The binder covers an acidic helical face of NasT, a response regulator from Alphaproteobacteria, along with proline-bearing loops beside it. Exposed carboxylates sit among small nonpolar side chains, so the surface offers both polar partners and places to pack.

Target sequence: MALRILVAEHDHVTACDLCDTVAEAGYEVEGPHDGITTTIEACQSLRPDLVILDIALSDGMGHELAQRLLDDNVPVILHSERDAVPDVAARFPRATTLAKPCPPADLLGAVSRVLMPA

The binder is a nanobody, which starts as: QVQLVESGGGLVQPGGSLRLSCAASGRGGSLSSFNLMAWFRQAPGQGLEAVATISGRKGRTYYADSVKGRFTISRDNSKNTLYLQMNSLRAEDTAVYYCAAFQSLPGDLDYWGQGTLVTVSS

Every structure and every verdict on binding here comes from computation, and none from experiment. Residues are numbered sequentially along each chain, not by an antibody scheme.

At the outset, the binder's CDR2 lies along the target helix from H12 to E24, CDR1 reaches target V13, C16 and D17, and CDR3 also touches V13. Each round makes one change to the parent, the best design so far.

## Round 1: P106S

P106, in the binder's CDR3, only grazes target P101. The P106S variant's predicted affinity decreases, and the parent stays. The variant cannot be placed reliably on the target. So light a contact hardly explains the loss, but proline's ring may help hold the loop in shape.

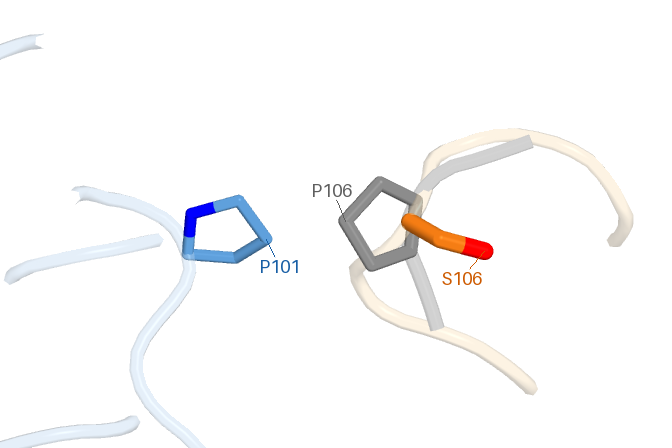
P106S beside target P101, with the old side chain gray, the new one orange and the target's residues blue. The close-ups each come from a single predicted structure, whose polar contacts are dashed; the discussion ignores those that don't recur across predictions.

## Round 2: T53L

Binder T53, in CDR2, hydrogen-bonds to target H12 and rests against C16. Set against the parent, the modelled affinity of T53L comes out behind, so threonine remains. No dependable binding mode emerges. Leucine lacks the hydroxyl and may be too bulky this close to the helix.

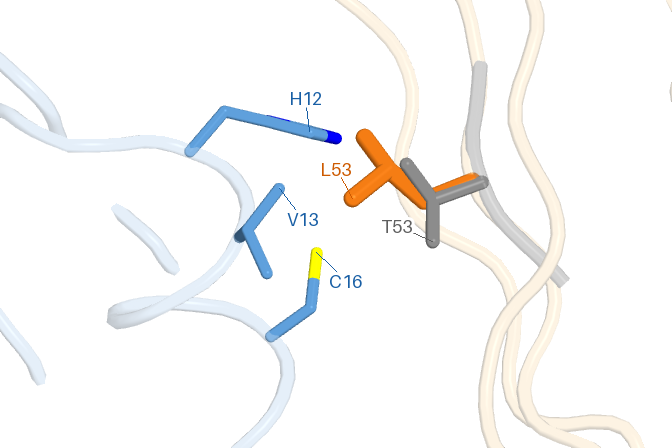
T53L laid onto the parent's pose, with target H12, V13 and C16.

## Round 3: S55G

S55 in CDR2 just brushes target D20. The S55G form is predicted to perform worse than the parent and is dropped. Its position on the target is uncertain. Glycine removes a potential hydrogen-bond donor and may loosen the loop.

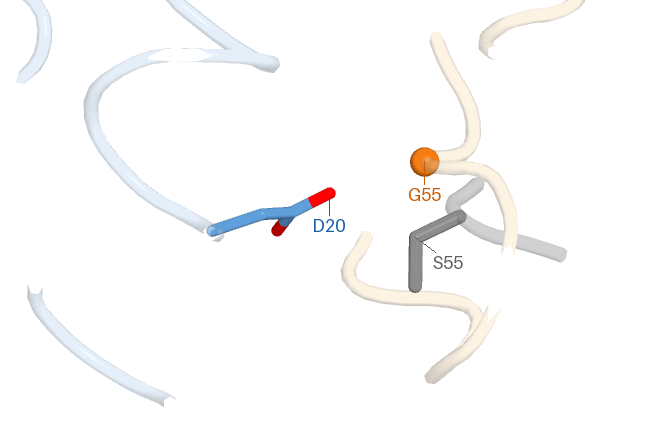
S55G next to target D20.

## Round 4: R60F

R60 in CDR2 forms a salt bridge with target D20 and leans on A23. Carrying R60F, the nanobody is predicted to be a stronger binder, and it becomes the parent.

The ring lies across target C19, D20, A23 and V29, and the pose shifts. Binder S55 now contacts target C16 and hydrogen-bonds to D20, while binder Y62 lets go of target C16, C19 and the D20 backbone. This largely nonpolar patch probably suits a ring better than a charge.

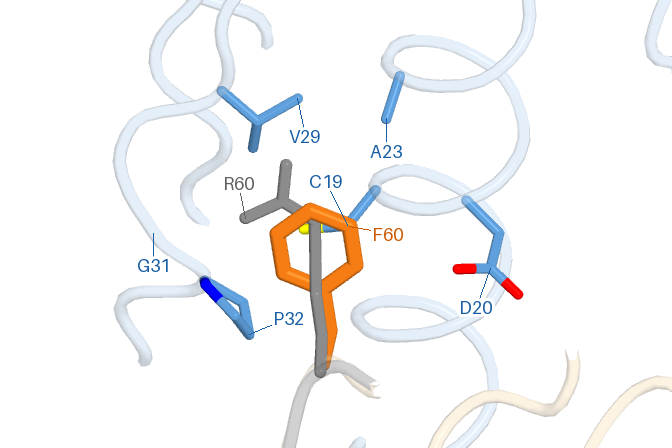
R60F, with the old binder laid onto the new pose, among target C19, D20, A23, V29, G31 and P32.

## Round 5: K58R

K58 in CDR2 hydrogen-bonds through its backbone to target D20 and lies along D20, A23 and E24. The K58R variant's computed affinity falls sharply, so lysine stays. There is no trustworthy pose, and the contacts do not explain why such a conservative change costs so much.

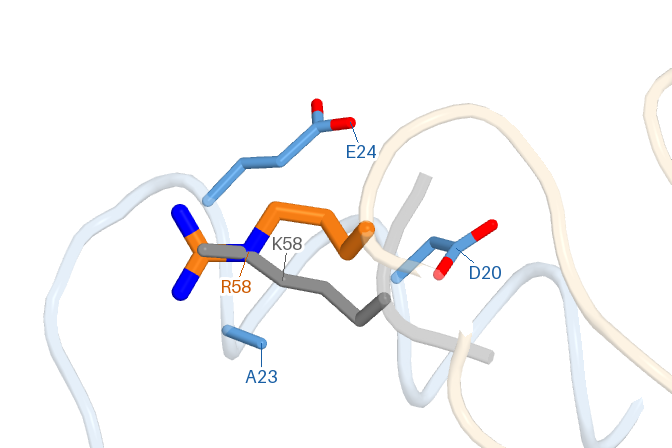
K58R near target D20, A23 and E24.

## Round 6: F102K

In the current parent, F102 of the binder's CDR3 makes no consistent contact with the target. The predicted affinity of F102K comes out far ahead, and the change is carried forward with R60F.

The lysine runs past target V13 to form a salt bridge with D17. Binder L105 gains target D17 and P104, and binder L109 gains V13. Meanwhile binder L36 leaves target C16 and D17, and binder Y62 loses a hydrogen bond to D34. Pairing with the exposed carboxylate likely helps seat CDR3.

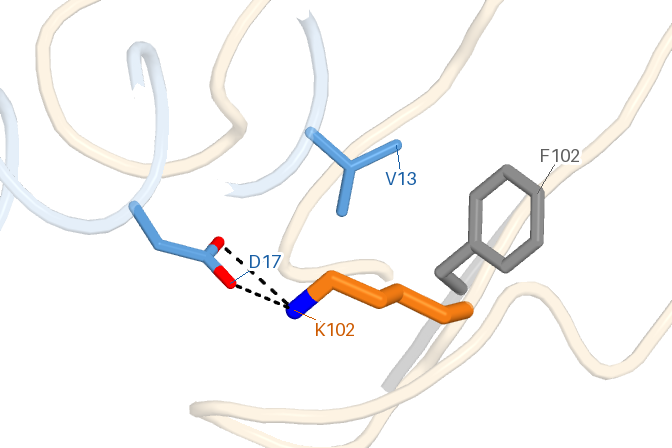
F102K with target V13 and D17.

## Round 7: S55L

Binder S55 now sits against target C16 and D20, hydrogen-bonding to the latter. The S55L form performs far worse than the parent in the prediction and is set aside. It finds no convincing pose. Leucine cannot replace the hydroxyl's bond and probably crowds the helix.

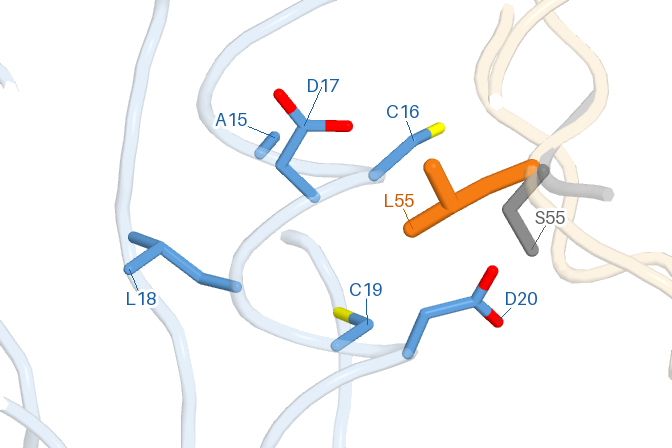
S55L laid onto the parent's pose, with target residues A15 through D20.

## Round 8: R57N

R57 in CDR2 makes a backbone hydrogen bond to target D20 and lies against D20 and E24. With R57N, the binder is expected to be much weaker, so arginine is kept. Asparagine holds no lasting contact with the target. It presumably lacks the reach and positive charge that suit this acidic stretch.

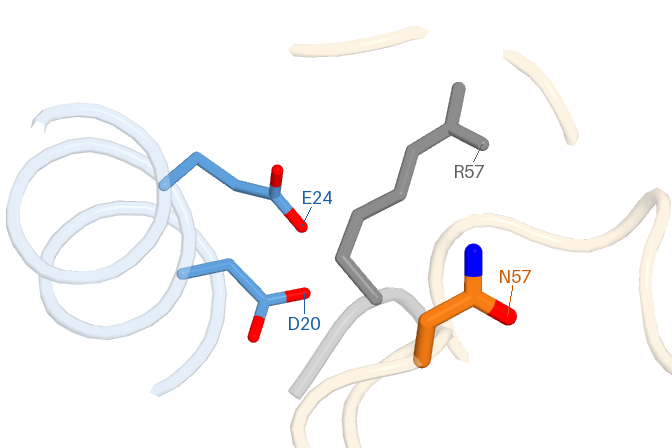
R57N beside target D20 and E24.

## Round 9: P106F

Binder P106 now rests on target P101 and C102. The P106F variant's modelled affinity drops, and the parent is unchanged.

Phenylalanine contacts target D17, L18 and P104 and adds a backbone hydrogen bond to D17. However, the proline's contacts disappear, and binder L109 comes off target V13. The new contacts apparently do not repay the disturbance to CDR3.

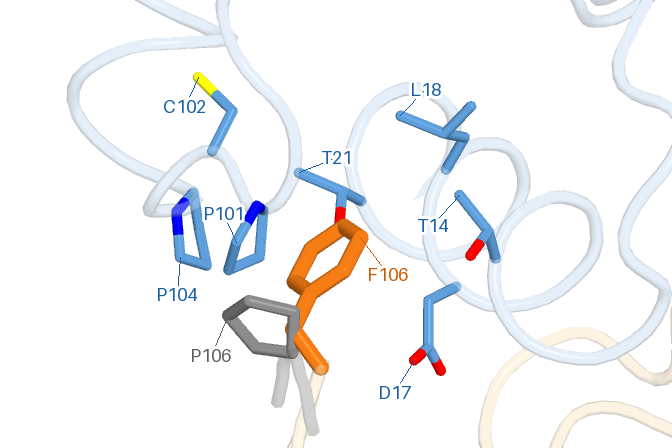
P106F among target T14, D17, L18, T21, P101, C102 and P104.

## Round 10: S55E

Binder S55 still touches target C16 and hydrogen-bonds to D20. The computed affinity of S55E comes out far behind the parent's, and serine stays. No reliable complex is predicted. Glutamate would put extra bulk and a negative charge beside target D20, and either could be responsible.

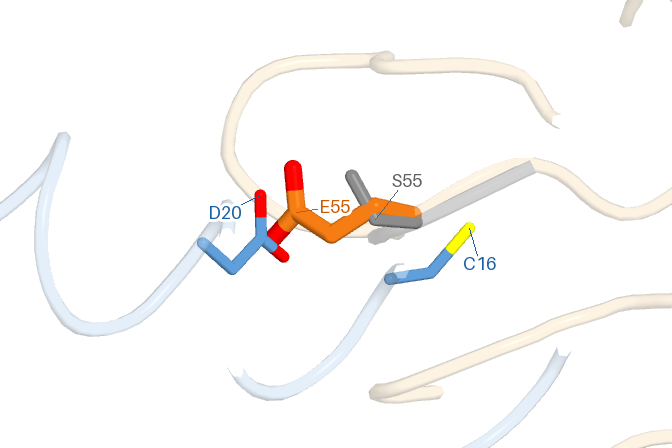
S55E laid onto the parent's pose, with target C16 and D20.

## Round 11: Y62V

Y62 in CDR2 now spreads over target E9, H10, H12, A15, P32 and D34, with a hydrogen bond to the E9 backbone. The Y62V form is predicted to perform better than the parent and takes its place, keeping R60F and F102K.

Valine touches only target H12 and P32. Binder F60 now reaches P32 as well, while binder T53 loses its hydrogen bond to target H12. A compact side chain may let the neighboring ring settle more closely, which would outweigh the tyrosine's broader reach.

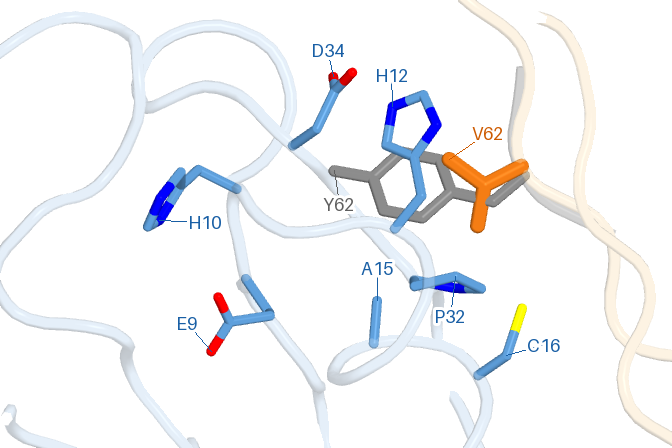
Y62V with target E9, H10, H12, A15, C16, P32 and D34.

## Round 12: K58L

Binder K58 retains its backbone bond to target D20 and its packing along D20, A23 and E24. Carrying K58L, the nanobody is predicted to bind more weakly, so the change is discarded. Leucine keeps the backbone bond but packs only against target A23. Losing the contact with E24, and any polar attraction to it, is the likely cost.

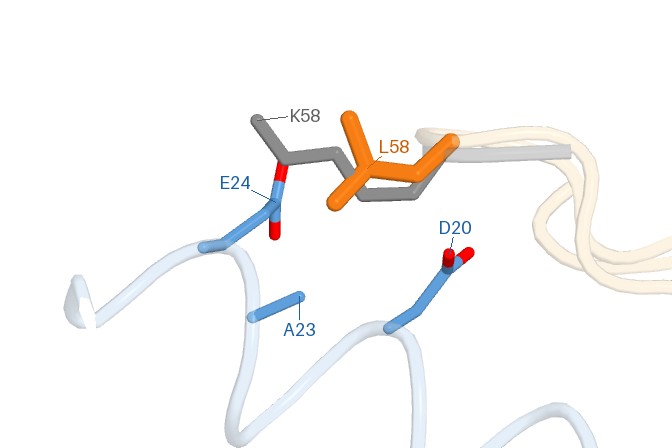
K58L near target D20, A23 and E24.

## Round 13: R57K

Binder R57 lies against target D20 and E24, its backbone bonded to D20. The R57K variant's predicted affinity is maintained, and the parent stays. Lysine preserves those contacts and forms a salt bridge with target E24. Taken with R57N, this suggests that either long, positive side chain will serve.

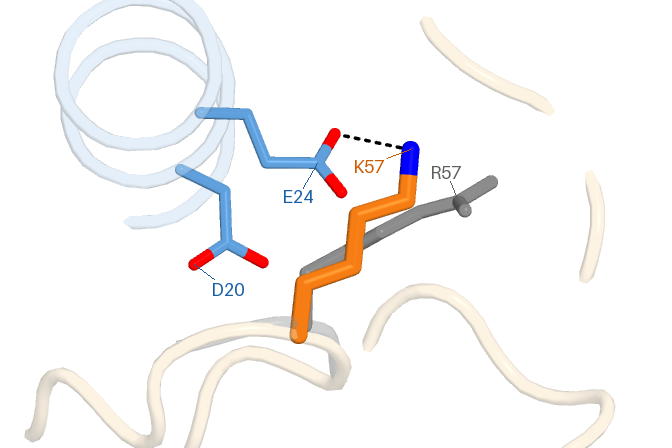
R57K beside target D20 and E24.

## Round 14: K58Y

The parent's K58 spans target D20, A23 and E24. The modelled affinity of K58Y comes out even, so lysine is retained. Tyrosine keeps the same contacts and hydrogen-bonds to target E24. Binder R57 loses its packing on D20 and E24, and binder P106 leaves target C102. These effects may cancel, and a positive charge seems dispensable at binder position 58.

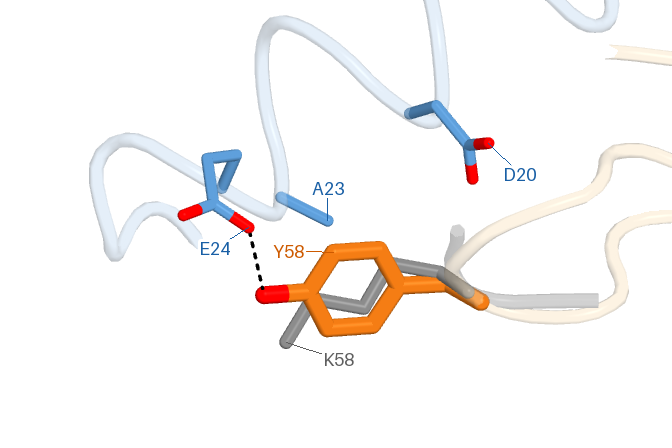
K58Y with target D20, A23 and E24.

## Round 15: P106G

Binder P106 now lies along target P101, C102 and P103. The P106G form is computed to perform worse than the parent and is not kept. Glycine makes only a backbone hydrogen bond to target D17, and binder L109 again loses target V13. As serine and phenylalanine also fall short, proline probably supplies both a fitting surface and a useful backbone constraint.

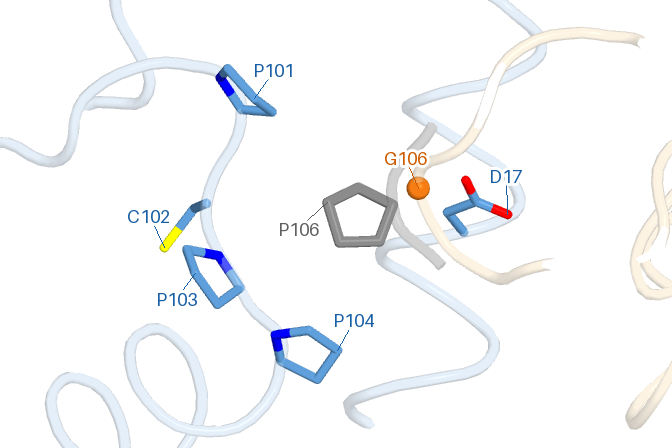
P106G with target D17 and P101 through P104.

## Round 16: K58R

Binder K58, against target D20, A23 and E24, again becomes arginine, this time in a parent carrying Y62V. With K58R, the binder is predicted to be about as strong as the parent, which stays.

Arginine keeps the backbone bond to target D20 and packs against A23 and E24, adding a hydrogen bond to the A23 backbone and a salt bridge with E24. Binder L109 loses target V13. The contrast with round 5 suggests that tolerance for arginine depends on the surrounding design.

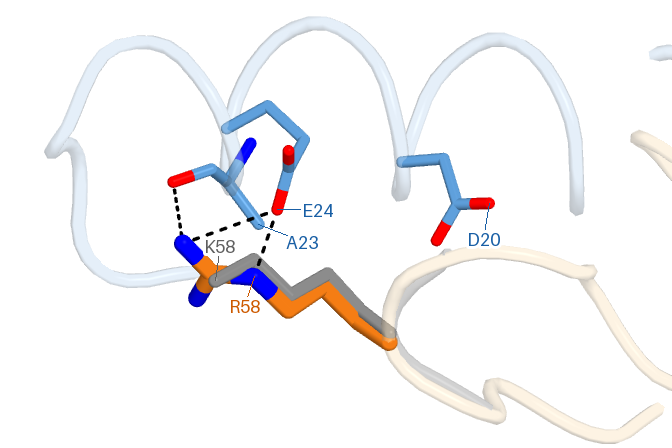
K58R alongside target D20, A23 and E24.

## Round 17: S55H

Binder S55 is tucked against target C16 and hydrogen-bonded to D20. The S55H variant's expected affinity decreases steeply, and serine remains. The variant has no well-defined pose. Histidine, leucine and glutamate differ in chemistry but are all larger than serine, which points to a lack of room.

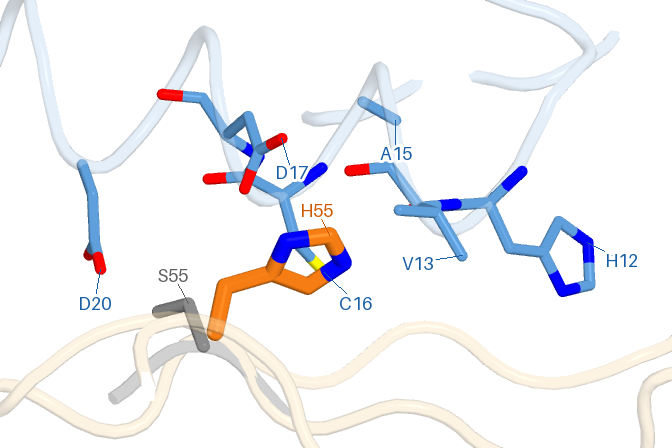
S55H laid onto the parent's pose, with target H12, V13, A15, C16, D17 and D20.

## Round 18: F60R

Binder F60 covers target C19, D20, A23, V29 and P32, and F60R restores the starting residue. Its predicted affinity comes out behind the parent's, so phenylalanine stays.

Arginine touches target C16 and C19 and regains the D20 salt bridge. Binder L36 and V62 pick up target C16, and binder T53 bonds to H12 again. But binder G56 and R57 lose their backbone bonds to target D20. Arginine may compete with its own loop for that carboxylate while leaving much of the nonpolar patch uncovered.

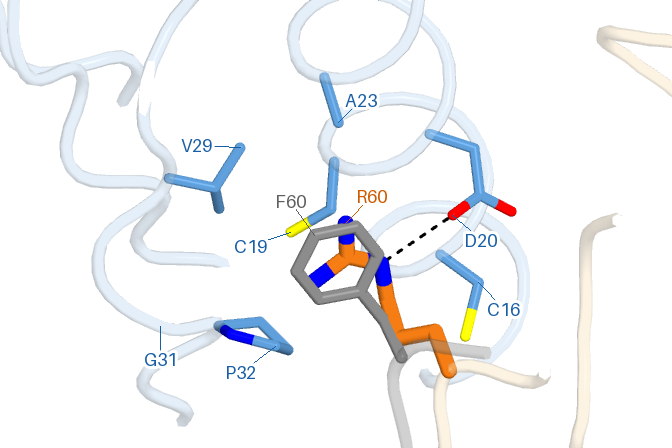
F60R among target C16, C19, D20, A23, V29, G31 and P32.

## Round 19: G56N

G56 in CDR2 hydrogen-bonds through its backbone to target D20. The G56N form is modelled to perform worse than the parent, and glycine is kept. Asparagine merely skims D20. Binder S55 loses target C16, and binder F60 and V62 both lose target P32, although V62 gains C16. Glycine probably permits a turn that a side chain distorts.

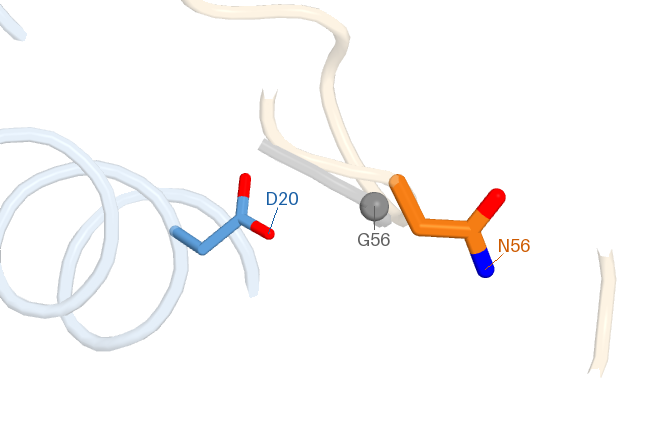
G56N next to target D20.

## What this surface asks of a binder

The best design overall is the round 11 variant, which carries R60F, Y62V and F102K and is predicted to bind far better than the start, with a confidently modelled interface.

Final sequence: QVQLVESGGGLVQPGGSLRLSCAASGRGGSLSSFNLMAWFRQAPGQGLEAVATISGRKGFTVYADSVKGRFTISRDNSKNTLYLQMNSLRAEDTAVYYCAAKQSLPGDLDYWGQGTLVTVSS

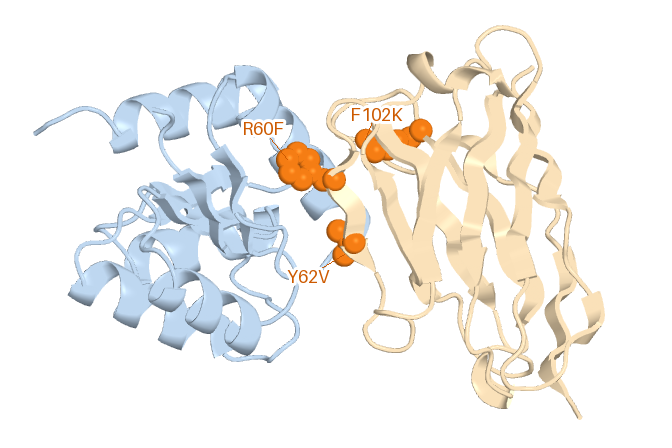
The whole final complex, with the target pale blue, the binder pale orange and the side chains changed by R60F, Y62V and F102K as orange spheres.

The predictions favor a CDR2 turn that cups target D20, using the S55 hydroxyl and the backbones of G56, R57 and K58. Binder position 55 does best as serine and 56 as glycine. Position 57 suits a long, positive side chain, and 58 suits one with a polar end that reaches target E24, whether lysine, tyrosine or, in the final background, arginine.

Beside that turn, they favor phenylalanine at binder position 60, over the target's C19, A23, V29 and P32 patch, with compact residues nearby in the binder's V62 and T53. In CDR3, they favor K102 paired with target D17 and P106 against the target's P101 to P103 loop, with binder L105 and L109 packing alongside.

By the same predictions, the things to avoid in the binder are bulk at 55 above all, a short neutral residue at 57, leucine at 53 or 58, arginine at 60, and replacing G56 or P106. An added salt bridge or hydrogen bond is no assurance of a predicted gain, particularly when it disturbs the hold on target D20 or the seating of CDR3.